A tyrosine on a short helix marks one edge of this site, beside a run of methionines and other nonpolar residues with charged side chains around the rim. The target is a Trm112 family protein from Aeropyrum, and the binder is a 92-residue minibinder. All structures and changes in binding described here are computed, and none is measured.

Target: MVRYYHIEMLACPECRNPRLILYVVREKRGAMPPQPERLKCRRWCYLFDRPASTVPLSTCVSSCVERDIEEGVLVCPACGRWYPIVEGIPVMMDDKYRDPERDREIASRLAGHVPEWVKLRAVAPVPLEPREAGEG

Starting binder: MKSEEELREELRKLYDKILDLIKASGGEDEDDDNDDDVRDFVVNVFVQLIKKNKPISDKLINEIVAILLSIFVPFSNEDRLKDLIDRFLKRN

A model of the two together, with the target as the first chain:
């Protein structure tokens, strides 16, 4: 399963933006990783959404390293593309490999579980919020 | 036919070949990419993808490649990566 400290190694597969937006829908407690004191993030703490340098290692060990992300979404703030986390796997497909029908199916399951501010940013290639009444 | 543990061991070897390919293609900055936690994450994801996609397909290969390309940012030789993964899946 993907964990918060794995997210900084992922970049937007379309535009290569290294800073994604993470929203977690569901998580589970997982096993303590070996040598958790070595898991200090370099750039960004996705659990607290702040620079990694502002989070002490003791906080990472006590609050972060055992959290398995089961379901969520990653959004590129530069291009508006979104990438679901499905059953603990970040599905980082660029446009050439994405399937619009599958994207709509995933979006319909996620849209009720994510806040409006995520949906406003997650707009490409298929908007995360499906159109209901054509009001857009 | 392989046990999950045998598959994991073969996937660790595949990961090492992928790192060699990336280095040969001019990708550098490998210290974080060689972290045991990164390897374990990648292997676990590949195990889950392979289990879900019992028939080997271009879809499975593309999903594996997409994850690798999101991790290893400066990678330019996608066709060689696809070929390496395709050969691995057909042998295992």
């Amino acid at each position: 399963m993907v964990r918060y400290y794995h997210i900084e190694m992922l970049a937007c597969p379309e535009c290569r933006n290294p800073r994604l937006i993470l929203y977690v829908v569901r998580e589970k407690r997982g096993a303590m990783p070996p040598q958790p004191e070595r898991l200090k993030c370099r750039r960004w703490c996705y659990l607290f959404d702040r620079p990694a340098s502002t989070v002490p290692l003791s906080t990472c060990v006590s609050s972060c390293v055992e959290r398995d992300i089961e379901e969520g979404v990653l959004v590129c703030p530069a291009c508006g593309r979104w990438y679901p986390i499905v059953e603990g796997i970040p599905v980082m497909m660029d446009d050439k490999y994405r399937d619009p029908e599958r994207d709509r199916e995933i979006a319909s399951r996620l849209a009720g579980h994510v806040p409006e501010w995520v949906k406003l940013r997650a707009v490409a290639p298929v908007p995360l919020e499906p159109r209901e009444a054509g009001e857009g | 036919m392989k046990s999950e543990e045998e598959l994991r061991e073969e996937l660790r070897k595949l990961y090492d070949k992928i790192l060699d390919l990336i280095k040969a293609s001019g990708g550098e900055d490998e210290d974080d990419d060689n972290d045991d936690d990164v390897r374990d994450f990648v292997v676990n994801v590949f195990v889950q993808l392979i289990k879900k996609n019992k028939p080997i397909s271009d879809k499975l290969i593309n999903e594996i490649v997409a994850i690798l390309l999101s991790i290893f940012v400066p990678f330019s030789n996608e066709d060689r990566l696809k070929d390496l993964i395709d050969r691995f899946l057909k042998r295992n």

At the start, the binder's helix 2 sets F41 against target V2, H6, M9 and P90, and Q48 and L49 against target I89. Helix 3 runs past target M92, M93 and Y97, with binder S70 making a backbone hydrogen bond to target A11. Helix 4 reaches target K96 and Y97. Each design modifies the incumbent, the best binder so far.

Predicted binding, given D32Q, stays about level. The loop aspartate only grazes target R42, while glutamine rests against it. Closer packing may offset the loss of a complementary charge, and the starting binder remains the incumbent.

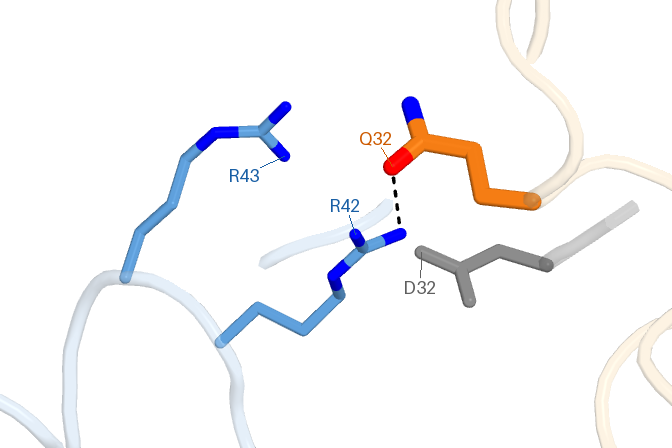
D32Q near target R42 and R43, with the old side chain gray, the new one orange and target residues blue. In every panel, a dashed line is a polar contact in that particular model; some don't hold up in repeat predictions, and the text doesn't count them.

With D32F and F41Q installed, the binder is predicted to prove far inferior. No reliable complex emerges. Glutamine replaces a ring that touches four target residues, which seems costlier than altering the peripheral D32, although the pair cannot be separated.

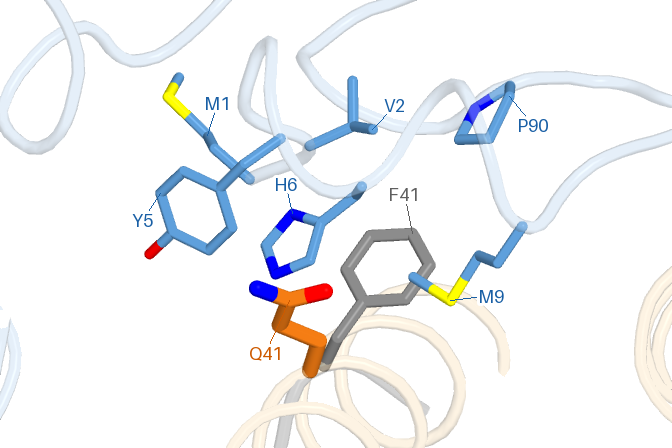
F41Q overlaid on the incumbent's pose, with target V2, H6, M9 and P90.

The N62S, I71E, F72W variant is expected to bind much less strongly. Its placement is uncertain, so only the old contacts offer clues: N62 lies on target Y97, I71 brushes M9 and L10, and F72 brushes R16. A carboxylate beside nonpolar residues or an oversized ring could be responsible.

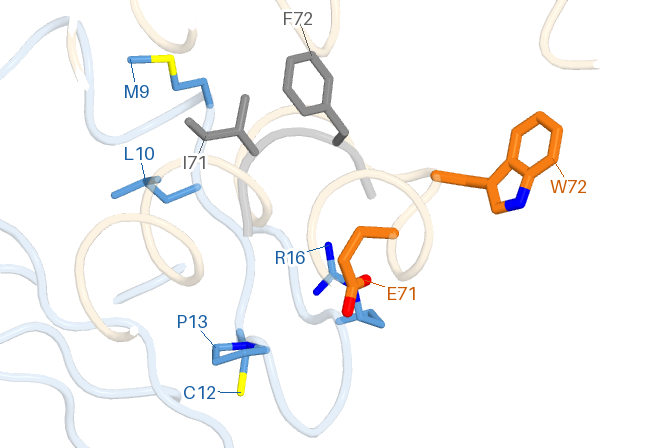
I71E and F72W overlaid on the incumbent's pose, near target M9, L10 and R16.

Here is the prediction for A66F with S70Y: binding is sharply down. Both small helix 3 residues sit close to the target, A66 on M93 and S70 on M92 and the A11 backbone. The variant finds no dependable pose, plausibly because aromatic rings hold the helix away.

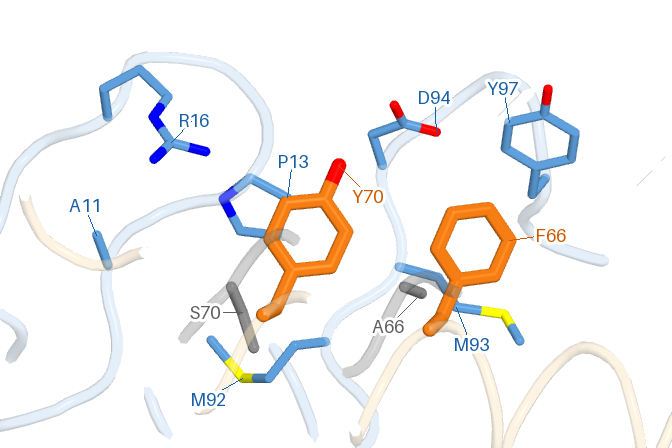
A66F and S70Y near target A11, M92 and M93.

Once Q48L and A66G are introduced, the binder becomes tighter in the model. Leucine keeps the glutamine's contact with target I89 and offers a better nonpolar match. Glycine gives up alanine's contact with M93 and just grazes M92, perhaps letting the helix settle closer. Either could supply the gain, and both enter the incumbent.

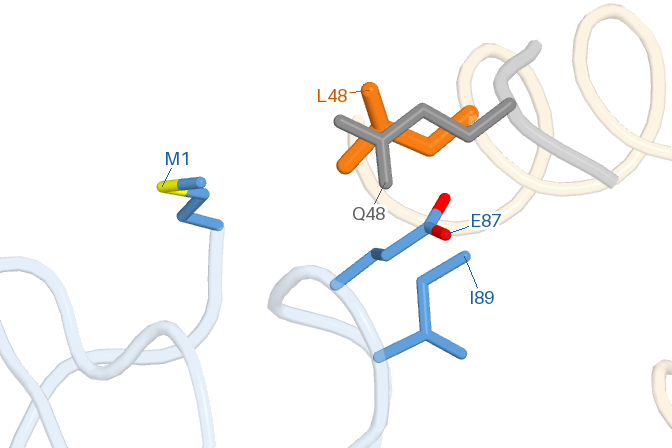
Q48L with target M1, E87 and I89.

With N62S alone, the predicted binding ranks alongside the incumbent's. Serine lies on target Y97 as asparagine does, and binder D31 picks up a salt bridge to target R42. The change is not kept, but its neutrality points to I71E or F72W as the trouble in the earlier triple.

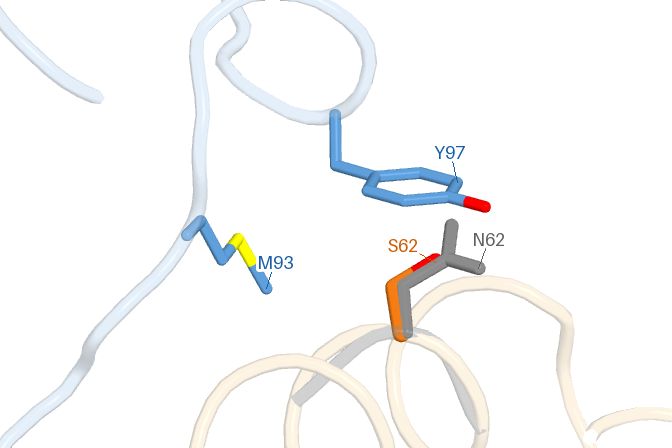
N62S beside target M93 and Y97.

Computed binding, given K59R, rises. Lysine and arginine both put a positive charge near target R102, but arginine also packs against it. Flat guanidinium groups can stack despite their like charges, which may explain the gain. Binder S70 adds a contact with target L10, and R59 is carried forward.

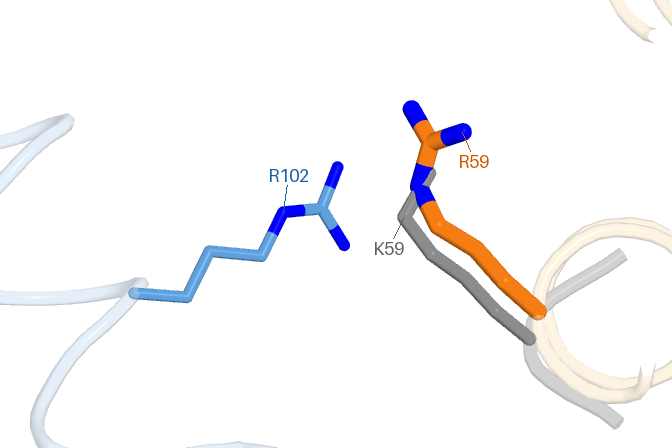
K59R next to target R102.

With D35Q and G66M installed, the binder is predicted to be inferior. Position 35 makes no lasting contact in either form. Methionine reaches target M93, D94 and Y97, but binder S70 and I71 come off L10, and K82 comes off Y97. Bulk at 66 appears to buy local contacts at the expense of the wider fit, so the incumbent stands.

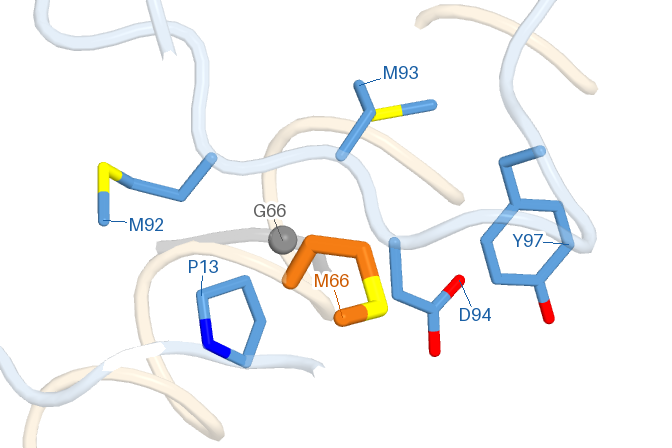
G66M among target M92, M93, D94 and Y97.

The D58N, N62G, V73P variant is expected to bind more strongly. N58 meets target Y97, which the aspartate does not steadily reach, while G62 only skims it and P73 loosens valine's contact with R16. Binder V65 now packs on Y97 and I67 on M92, although E78 and K82 lose their hydrogen bonds to Y97. Removing the side chain at 62 may let the tyrosine lie along helix 3. No change is isolated, and all three join the incumbent.

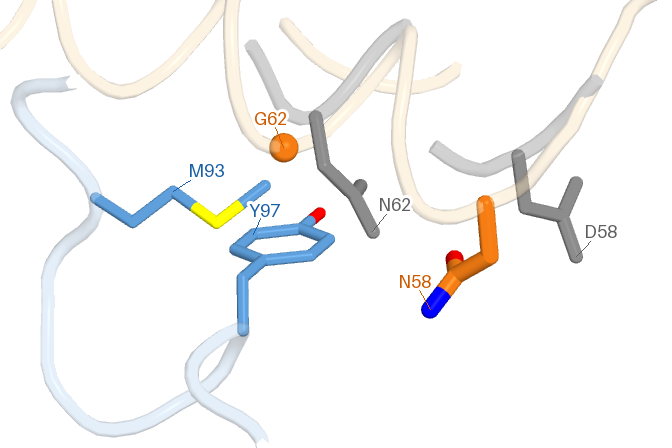
D58N and N62G with target M93 and Y97.

Here is the prediction for L48R with F75V: binding is flat. Arginine only brushes target M1 and I89 in place of leucine's firmer packing, and binder V65 leaves Y97. Neither residue at 75 holds a contact. The lost packing carries no evident cost, and neither change is kept.

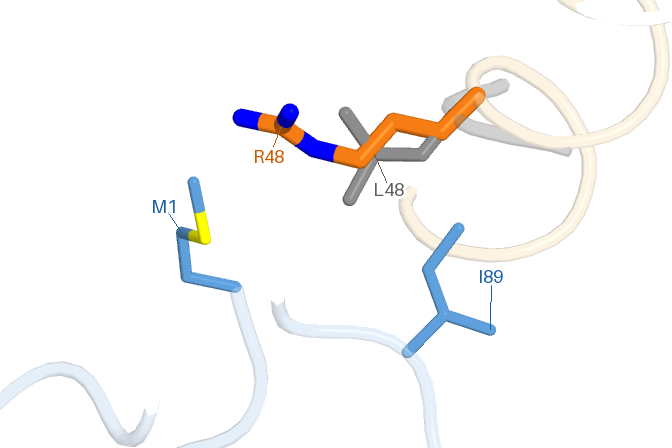
L48R near target M1 and I89.

Once L48K and R59A are introduced, the modelled binder is neither tighter nor weaker. Lysine moves from target I89 to M1. Alanine gives up R102 and most of the contact with M93, and V65 again leaves Y97. Binder E63 forms a salt bridge with R102, however, which may compensate. The incumbent stays.

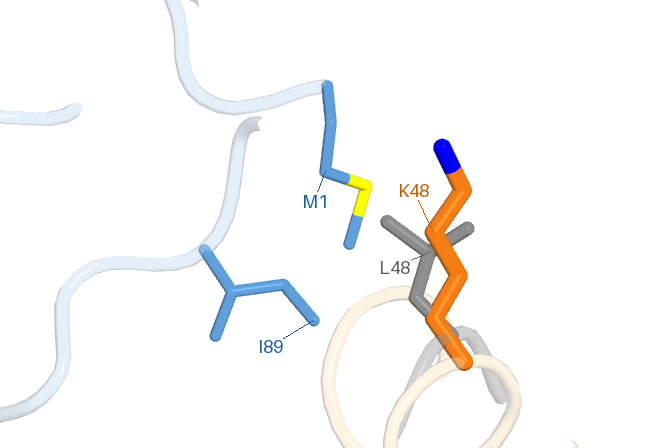
L48K near target M1 and I89.

With G62W, E63W and S70Q, the binder ranks far below the incumbent in predicted binding. No trustworthy pose results. In the incumbent, G62 skims target Y97, E63 lies on V91 and M93, and S70 fits against L10, A11 and M92. Enlarging all three probably crowds this face of helix 3.

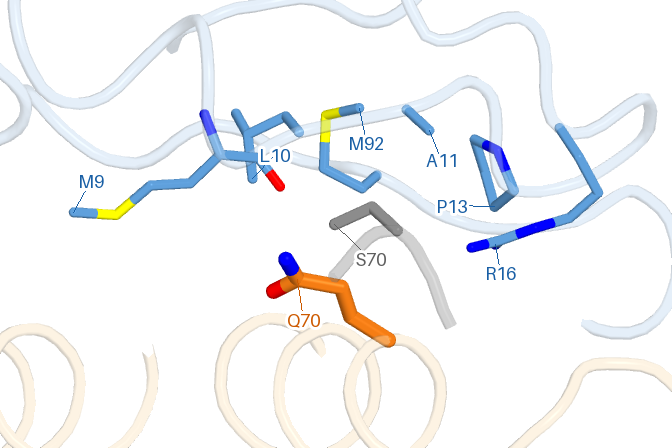
S70Q overlaid on the incumbent's pose, near target L10, A11 and M92.

Predicted binding, given D33S, F41E and P74S, drops steeply. The binder adopts a different pose in which none of the three holds a contact. Gone are D33's salt bridge to target R42, F41's packing on V2, H6 and M9, and P74's contact with R16. Putting a charge on F41's largely nonpolar patch is a likely contributor.

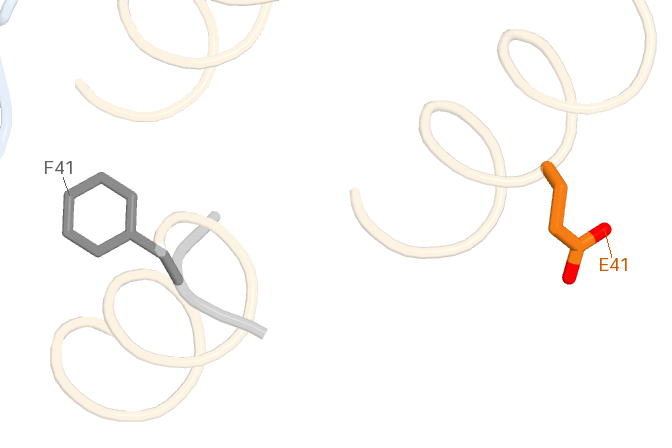
F41E, with the incumbent overlaid on the variant's pose.

With L49D and P73W installed, the binder is predicted to prove much inferior. Aspartate still touches target I89 but brings a negative charge near E87, while tryptophan packs more fully on R16 than proline. The pose shifts: binder N44 gains hydrogen bonds to target M1, but V38 leaves M9, L48 leaves I89 and E63 leaves V91. Repulsion at 49 is a plausible cause, though the tryptophan may share the blame.

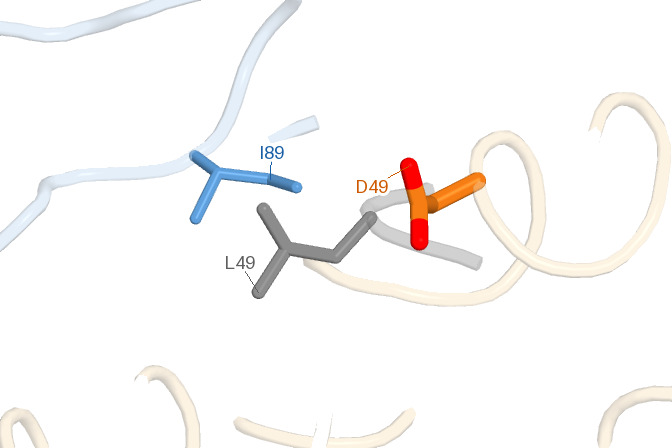
L49D beside target I89, with the incumbent overlaid on the variant's pose.

The S70Y, F72A variant is expected to bind far less strongly. It has no convincing placement. F72 bonds to target R16 through its backbone, which alanine could in principle preserve, so suspicion falls on tyrosine in the tight space by L10, A11 and M92. Every design that enlarges S70 fares badly, though each carries other changes.

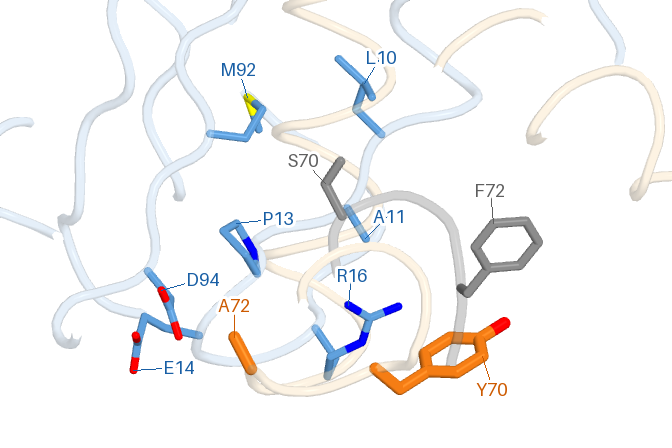
S70Y and F72A overlaid on the incumbent's pose, near target L10, A11, R16 and M92.

Here is the prediction for F41A, L48Y and R59H: binding is far down. The pose changes, and the three positions lose their contacts with target V2, H6, M9, I89, M93 and R102. Since 48 and 59 tolerate other replacements, the missing F41 ring is the leading suspect.

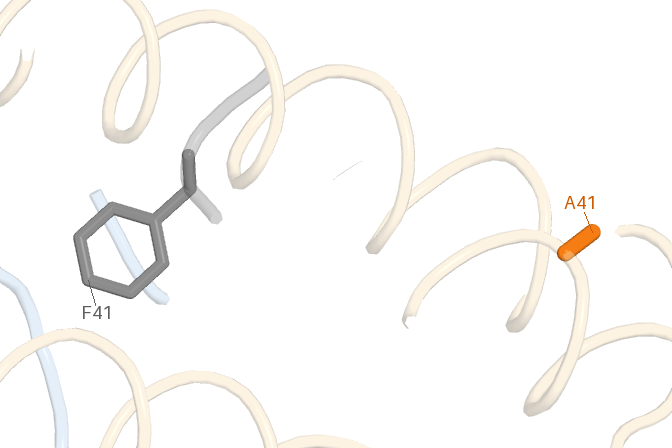
F41A, with the incumbent overlaid on the variant's pose.

The best design overall carries Q48L, D58N, K59R, N62G, A66G and V73P. Its predicted binding is far better than the starting binder's, and its interface is modelled with confidence.

Final binder: MKSEEELREELRKLYDKILDLIKASGGEDEDDDNDDDVRDFVVNVFVLLIKKNKPISNRLIGEIVGILLSIFPPFSNEDRLKDLIDRFLKRN

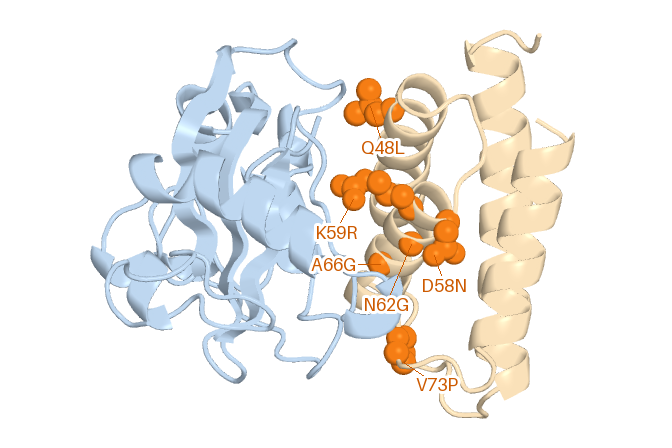
The final complex, with the target pale blue, the binder pale orange and the changed side chains as orange spheres.

The predictions favor nonpolar packing from helix 2 and a close approach by helix 3. On helix 2, they favor the F41 ring against target V2, H6 and M9, with leucine at 49 against I89. Leucine also suits 48, although long basic side chains are tolerated there. On helix 3, they favor small residues at 62, 66 and 70, with N58, I61 and V65 on target Y97, and I67 and I71 on M92 and L10. Backbone hydrogen bonds to target A11 and R16 hold the far end. Arginine at 59 outperforms lysine beside target R102, though a salt bridge from E63 may serve instead.

The changes to avoid, judging from designs that combine several, are replacing F41 with a small or polar residue, adding bulk at 62, 66 or 70, and placing an acid at 49 near target E87 or at 71 near L10.